# Fitting a minibinder to a helical face of a RelE/ParE toxin

This site mixes greasy and charged chemistry: leucine, valine and aromatic side chains lie among glutamates, an arginine and small polar groups. A binder has to cover the nonpolar surface while accommodating its polar neighbours. The target is a type II toxin-antitoxin system RelE/ParE family toxin from an unclassified Campylobacter, possibly one domain of it.

Target sequence: MRKITYNSRFESEILGIVEFIARRDGFARAEKLYNEIYAKIAKIPYMPFAYRLDPMANDKNTRDLIYKGFVVPFYISSDKIEILGIYKANLWSGGQNYDMP

Starting binder: DPDEDAVEDVLREAEDLAESAQANGEAGSEEVRREFERLFRRLIRLLRRGSVPGRHEKMQRFFSVYRQLQ

Computed backbone of the complex, before any changes:
């Protein structure tokens, strides 16, 4: 199975999300989300091509894990899966996001 | 490495707080919760500055300490 590597962008972004959740919803919720995200990532190597194509990438090897409104893009190479980042999905129709300029 | 030393200091402070709070019967107090929140914010700022190894392990160590107080 391919090995998982984490881009420094993901490592910084997950910490920001967890800090925000801890402040809003408490430490128990933040810890749960943190562990659940890592657990979902750990499952990617079983069927990496079953995940959706990243709509912002013109690349069939760039896929998204989607969990609880978070998007985790990753890149599939011959020997590894690189976790590229994490951000809150903009799932509402019309292409508008309150957190985007 | 001063950033790694600072992270270790925060983790040790969190562990000392938990041990003291349990010994004094204060594990559920609002003051202890507030101190854990302050330490957590400091930990996050230090880890996000970037070159500290083992971020995931350090996060799990902090969460483990918090769970001791539940």
């Amino acid at each position: 199975m391919r090995k998982i590597t984490y881009n420094s962008r993901f490592e910084s972004e997950i910490l920001g999300i967890v800090e925000f959740i801890a402040r809003r919803d408490g430490f128990a919720r933040a810890e749960k989300l943190y562990n659940e995200i890592y657990a979902k990532i750990a499952k990617i190597p079983y069927m990496p091509f079953a995940y959706r194509l990243d709509p912002m990438a013109n690349d069939k090897n760039t896929r998204d894990l989607i969990y609880k409104g978070f998007v985790v893009p990753f890149y599939i190479s011959s020997d590894k899966i690189e976790i590229l980042g994490i951000y809150k999905a903009n799932l509402w129709s019309g292409g508008q996001n309150y957190d985007m300029p | 490495d001063p950033d790694e030393d600072a992270v270790e200091d925060v983790l040790r402070e969190a562990e000392d707080l938990a041990e003291s709070a349990q010994a004094n019967g204060e594990a559920g107090s609002e003051e202890v919760r507030r101190e854990f929140e302050r330490l957590f914010r400091r930990l996050i700022r230090l880890l996000r500055r970037g070159s500290v190894p083992g971020r995931h392990e350090k996060m799990q160590r902090f969460f483990s300490v918090y769970r001791q107080l539940q």

The 70-residue binder meets the target through its second and third helices. All structures and effects described here come from computation, not experiment. Each variant makes replacements in the incumbent, the best binder so far, and is compared with it.

## 1. F36M and F63K

Carrying F36M and F63K, the binder is predicted to fall far below the incumbent. Originally, binder F36 on helix 2 grazes target F27, and F63 on helix 3 rests against target E31 and Y34. The variant has no reliable modelled placement, so its contacts are unknown. Putting a charge where a ring sat may be costly, but the replacements cannot be separated.

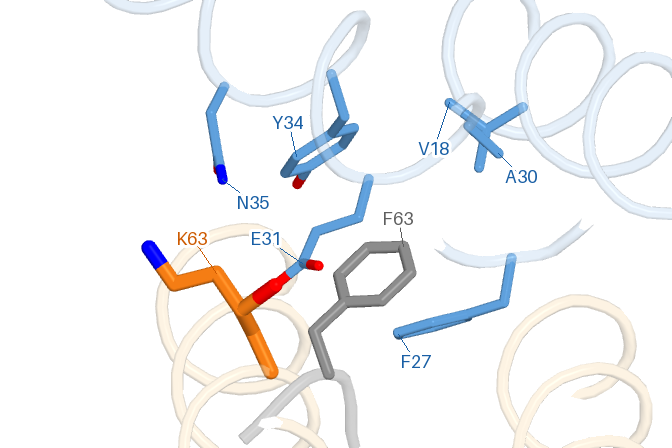
F63K near target F27, E31 and Y34, with the old side chain gray, the new one orange and target residues blue. Dashes in these pictures mark polar contacts in a single prediction; the text goes by what most predictions agree on, which may be fewer bonds.

## 2. R48H

Once R48H is introduced, the modelled interaction weakens. On helix 2, the arginine hydrogen-bonds to target S12, including its backbone, and lies against L15 and G16. Histidine touches S12 and L15 without hydrogen bonding, probably for lack of reach.

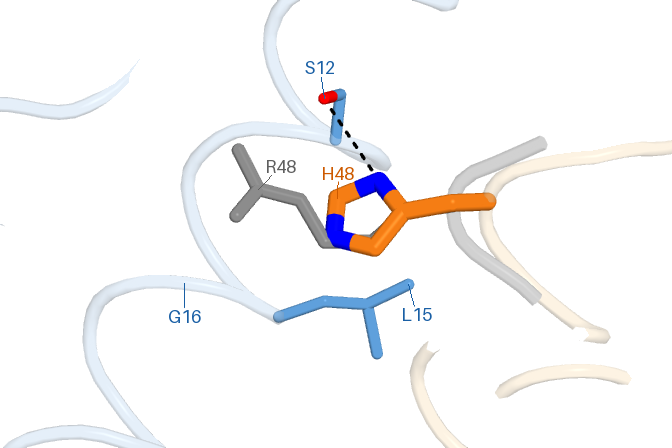
R48H beside target S12, L15 and G16.

## 3. E37M

The E37M variant's predicted affinity is higher than the incumbent's. This helix 2 glutamate touches only target F27, whereas methionine also reaches A22 and R23. A flexible, uncharged chain plausibly suits that patch better than a carboxylate. Binder F40 and R41 also gain contact with target E19, and binder F63 with target A30. E37M is carried forward.

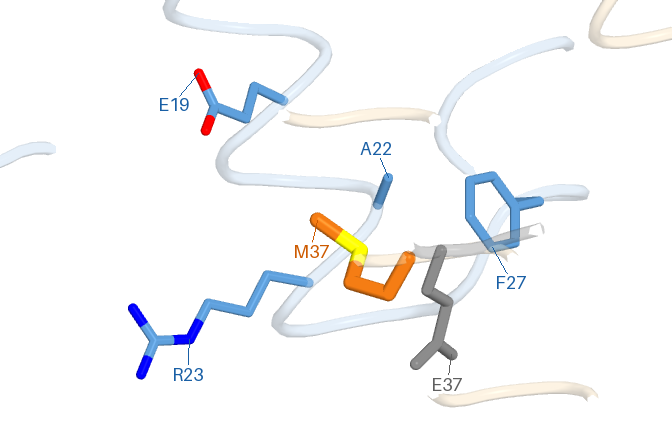
E37M with target A22, R23 and F27.

## 4. F63L

With F63L, the binder is expected to bind far more weakly than the incumbent. Leucine keeps target E31 and Y34 but loses A30. Greasiness alone seems insufficient here; the broad, flat ring probably fills the space better.

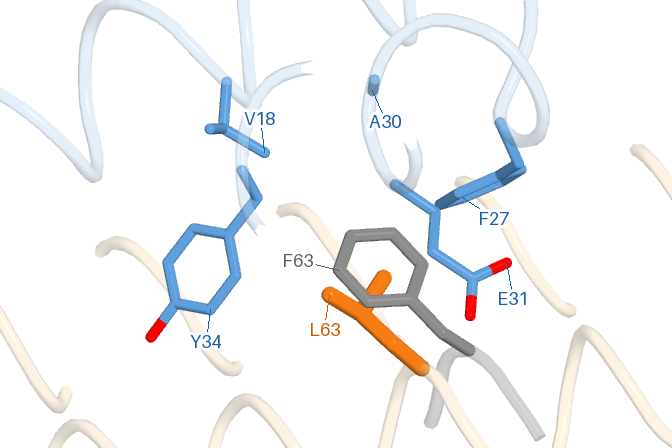
F63L against target A30, E31 and Y34.

## 5. I44L and R48A

When I44L and R48A enter helix 2, predicted binding weakens. Leucine keeps isoleucine's contacts with target L15 and E19. Alanine gives up the hydrogen bonds to target S12 and only brushes L15, while binder F40 loses target E19. The missing arginine is the likelier cause, though neither replacement is isolated.

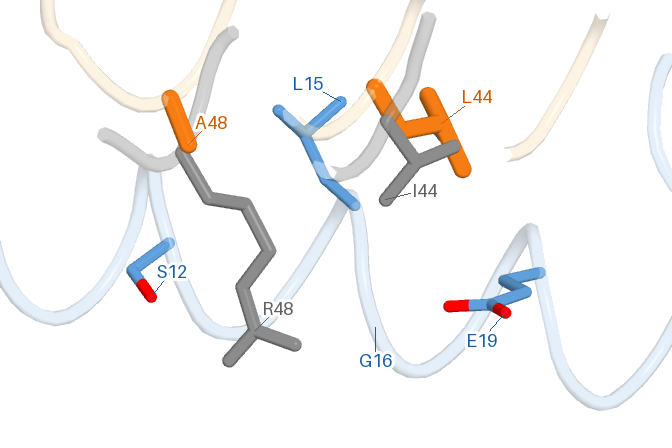
I44L and R48A near target S12, L15 and E19.

## 6. L47E and Y66F

Computed affinity is lower for the variant with L47E and Y66F. Position 47 on helix 2 skims target L15 before and after, and position 66 on helix 3 stays against target F27. These contacts do not explain the decline, although a carboxylate beside leucine could be unfavorable.

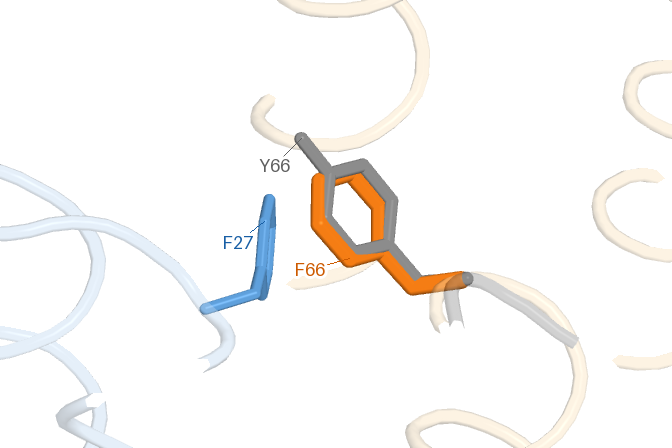
Y66F beside target F27.

## 7. R67N

The binder carrying R67N roughly matches the incumbent in predicted binding. On helix 3, a salt bridge to target E31 becomes a hydrogen bond, suggesting that a neutral polar partner suffices. The incumbent keeps R67.

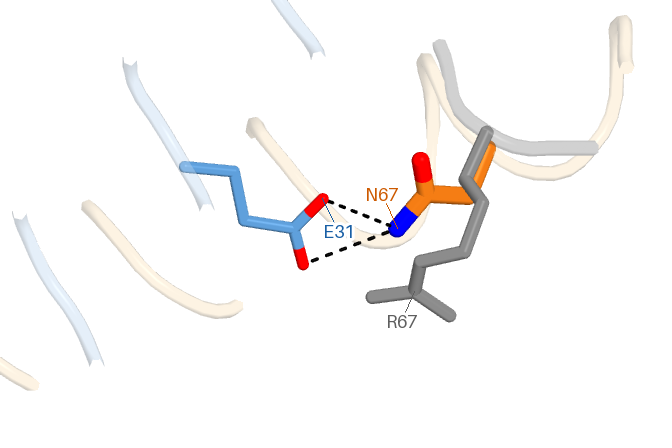
R67N facing target E31.

## 8. R48S

After R48S, the modelled interaction weakens sharply. The hydrogen bonds to target S12 disappear, and contact with L15 becomes marginal. Serine can donate a hydrogen bond but is apparently too short to do so here.

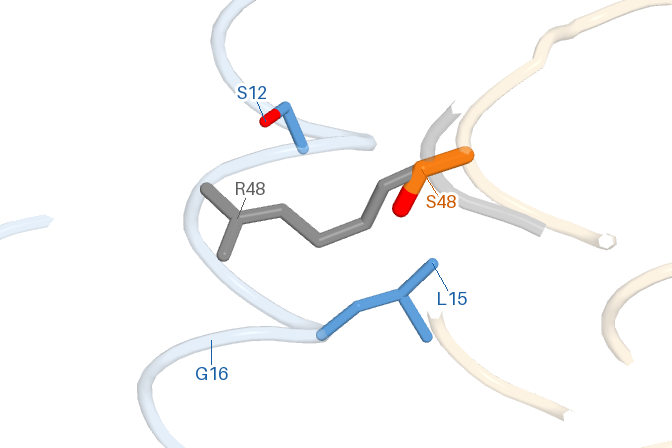
R48S opposite target S12 and L15.

## 9. R48F

Predicted affinity for the R48F variant is far below the incumbent's. Phenylalanine reaches target S12 and L15, but its ring cannot make arginine's hydrogen bonds. Bulk seems no substitute for them.

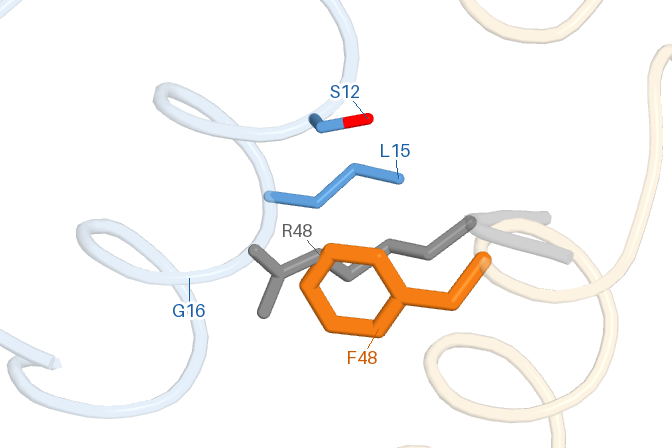
R48F alongside target S12 and L15.

## 10. R55E

Bearing R55E, the binder is predicted to outperform the incumbent. The helix 3 arginine forms a salt bridge with target E11. Glutamate instead puts like charges close together, yet nestles against E11 and L15, and binder L47 settles onto target L15. Closer packing may outweigh the repulsion, since charge alone would suggest a loss. R55E is carried forward.

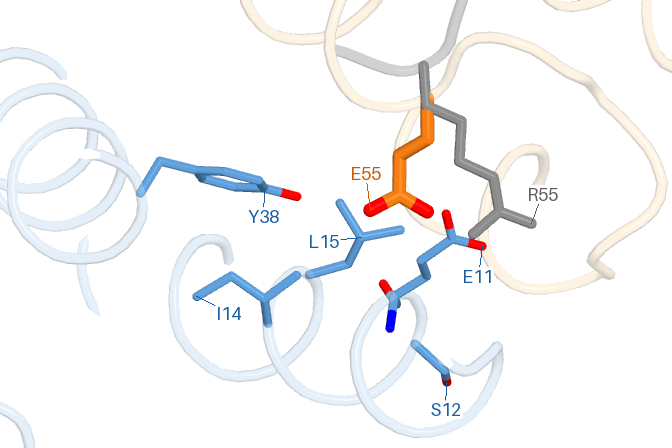
R55E near target E11 and L15.

## 11. V7A

Once V7A is made, the computed interaction is essentially unaltered. Neither side chain at this helix 1 position makes lasting contact with the target, which fits the result. V7 stays.

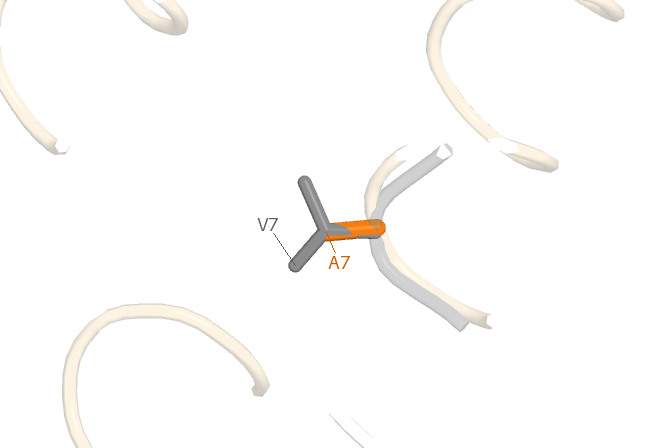
V7A, with no target residue close enough to be drawn.

## 12. F36L and R41E

The variant combining F36L and R41E has higher predicted affinity. Leucine preserves the contact with target F27. On helix 2, R41 pairs with target E19 but lies near the like-charged R23; glutamate reverses this, pairing with R23 while still touching E19. Binder Y66 also gains target A28, and binder R67 lies closer against target E31. Neither replacement can be credited alone, and both are carried forward.

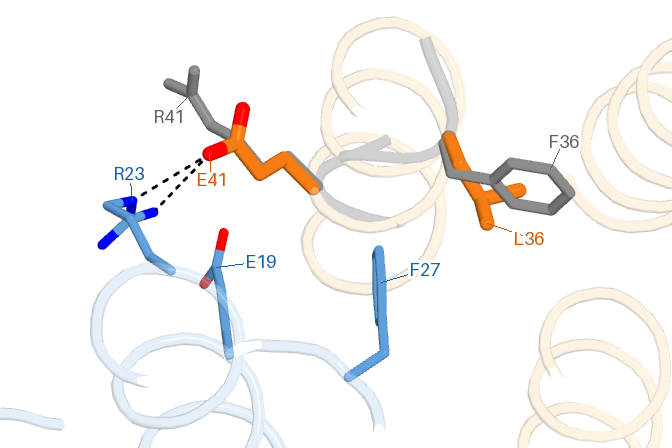
F36L and R41E with target E19, R23 and F27.

## 13. Y66W

With Y66W, the binder is expected to bind about as well as the incumbent. Tryptophan holds target F27 but loses A28, so the larger ring seems to offer no net benefit. Y66 stays.

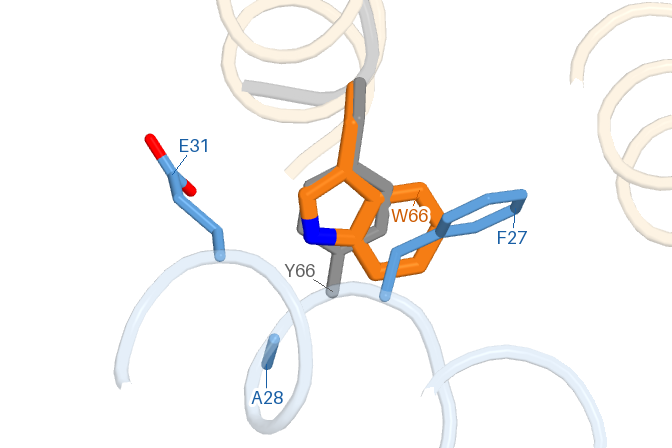
Y66W near target F27 and A28.

## 14. R48I

Introducing R48I weakens the modelled interaction. Isoleucine touches target S12 and L15 but cannot hydrogen-bond through its side chain. Binder E41 loses its packing with target E19, and binder L47 with target L15. A new salt bridge from binder R45 to target E19 apparently fails to compensate.

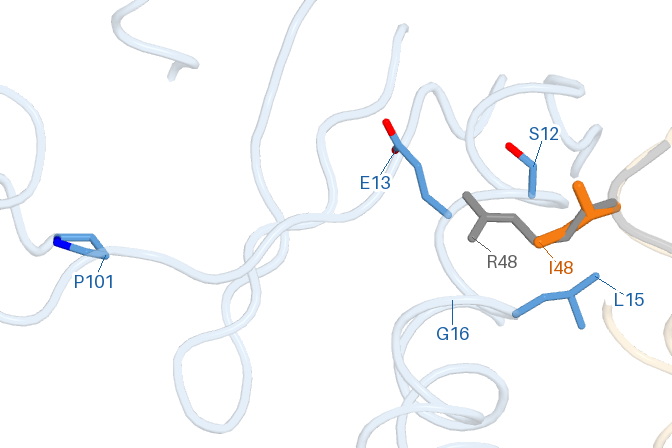
R48I beside target S12 and L15.

## 15. R48N

The R48N variant's expected affinity is lower than the incumbent's. Asparagine keeps a hydrogen bond to target S12 but loses the bond to its backbone and the packing against S12 and L15. Arginine's advantage appears to lie in combining length with a hydrogen-bonding tip.

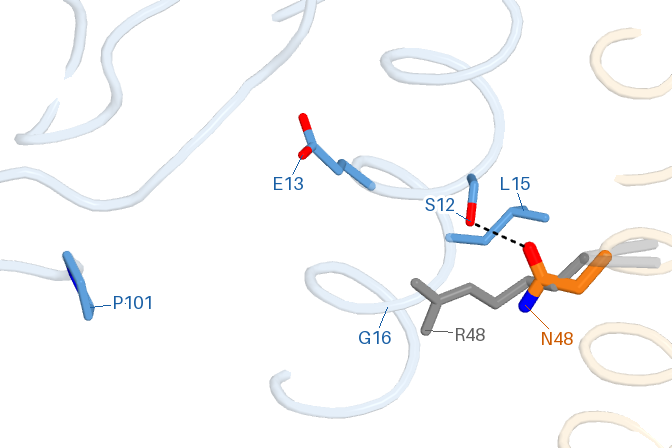
R48N facing target S12 and L15.

## 16. L36V and E55Y

Carrying L36V and E55Y, the binder is predicted to underperform the incumbent by a wide margin. Valine still meets target F27. Tyrosine keeps target E11 and L15, removes the charge repulsion and adds a hydrogen bond to target Y38. The contacts do not explain the loss, and either replacement could be responsible.

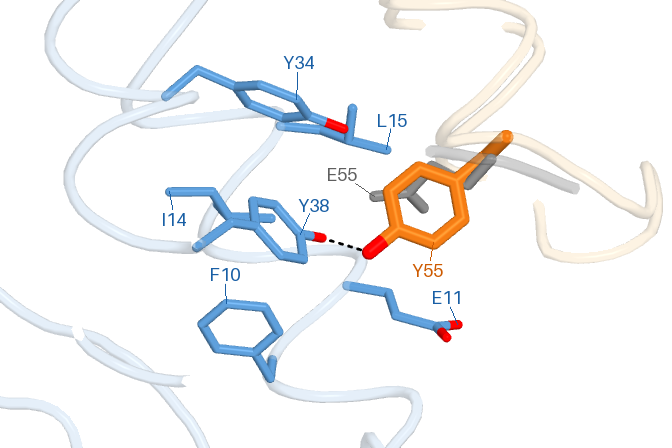
E55Y among target E11, L15 and Y38.

## 17. F63L

When F63L is introduced into the current incumbent, predicted binding again weakens sharply. Leucine retains target E31 and Y34 but misses A30, and binder E41 loses its packing with target E19. The repeat in a different background supports a preference for the ring.

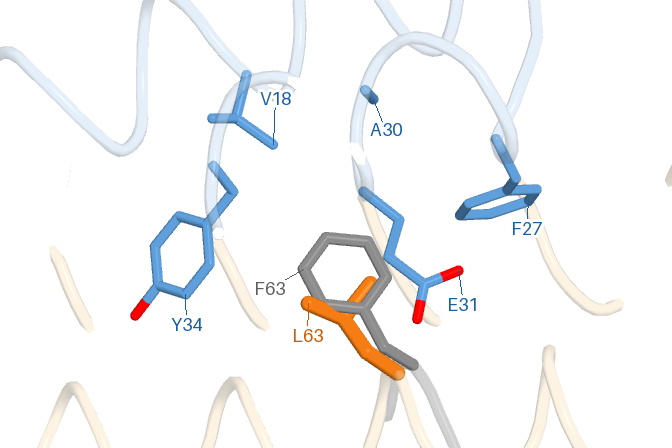
F63L with target A30, E31 and Y34.

## 18. M59I

The M59I variant's computed affinity is about the same as the incumbent's. Both side chains on helix 3 touch target L15 and Y34, suggesting that this nonpolar spot tolerates either shape. M59 stays.

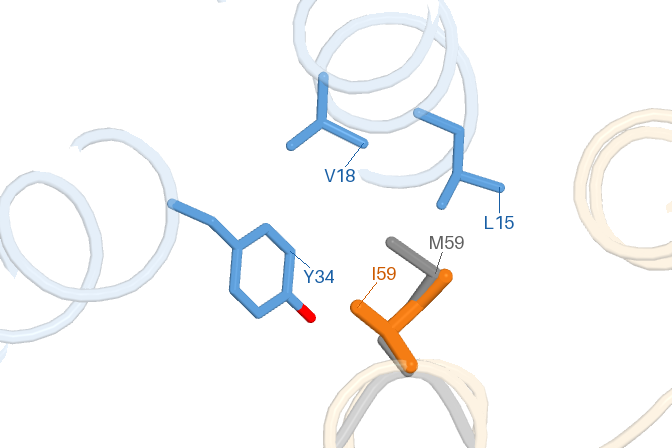
M59I near target L15 and Y34.

## The resulting binder

The best design is variant 12, which carries F36L, E37M, R41E and R55E. It has a confidently modelled interface and is predicted to bind far better than the starting binder.

Final sequence: DPDEDAVEDVLREAEDLAESAQANGEAGSEEVRRELMRLFERLIRLLRRGSVPGEHEKMQRFFSVYRQLQ

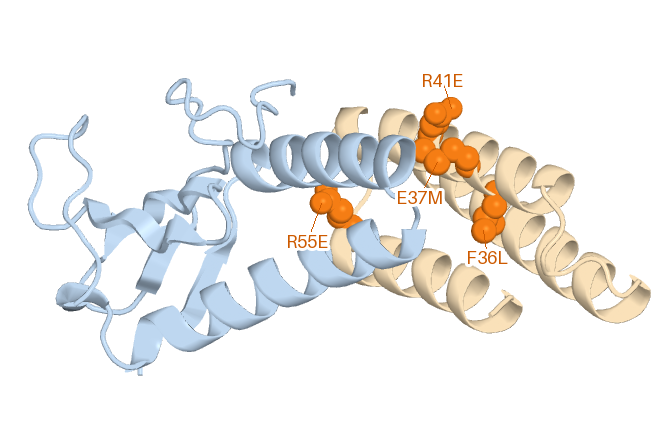
The whole final complex, with the target pale blue, the binder pale orange and side chains that differ from the start as orange spheres.

## What this target wants

The predictions favor broad nonpolar coverage with well-placed polar groups. Binder F63 appears central, its ring spanning target A30, E31 and Y34. Methionine beats glutamate at binder position 37, over target A22, R23 and F27. Binder L36, F40, F62 and Y66 also surround target F27, while binder I44, L47 and M59 cover target L15.

Among polar positions, the predictions favor arginine at binder 48, long enough to lie against target L15 while hydrogen-bonding to S12. Binder H56 and Q60 hydrogen-bond to target Y34 and N35, respectively, but are never varied. Glutamate is preferred to arginine at binder 55 despite nearby target E11, and E41, facing target R23, is favored in combination with L36. Isoleucine at binder 59, tryptophan at 66 and asparagine at 67 are each tolerated.

The computed results argue against giving up the ring at binder 63 or replacing R48 with shorter polar or purely nonpolar side chains. The pairs L47E with Y66F and L36V with E55Y are also best avoided. Charge pairing alone is a poor guide here, since one salt bridge is dispensable and another is lost in a variant with better predicted binding.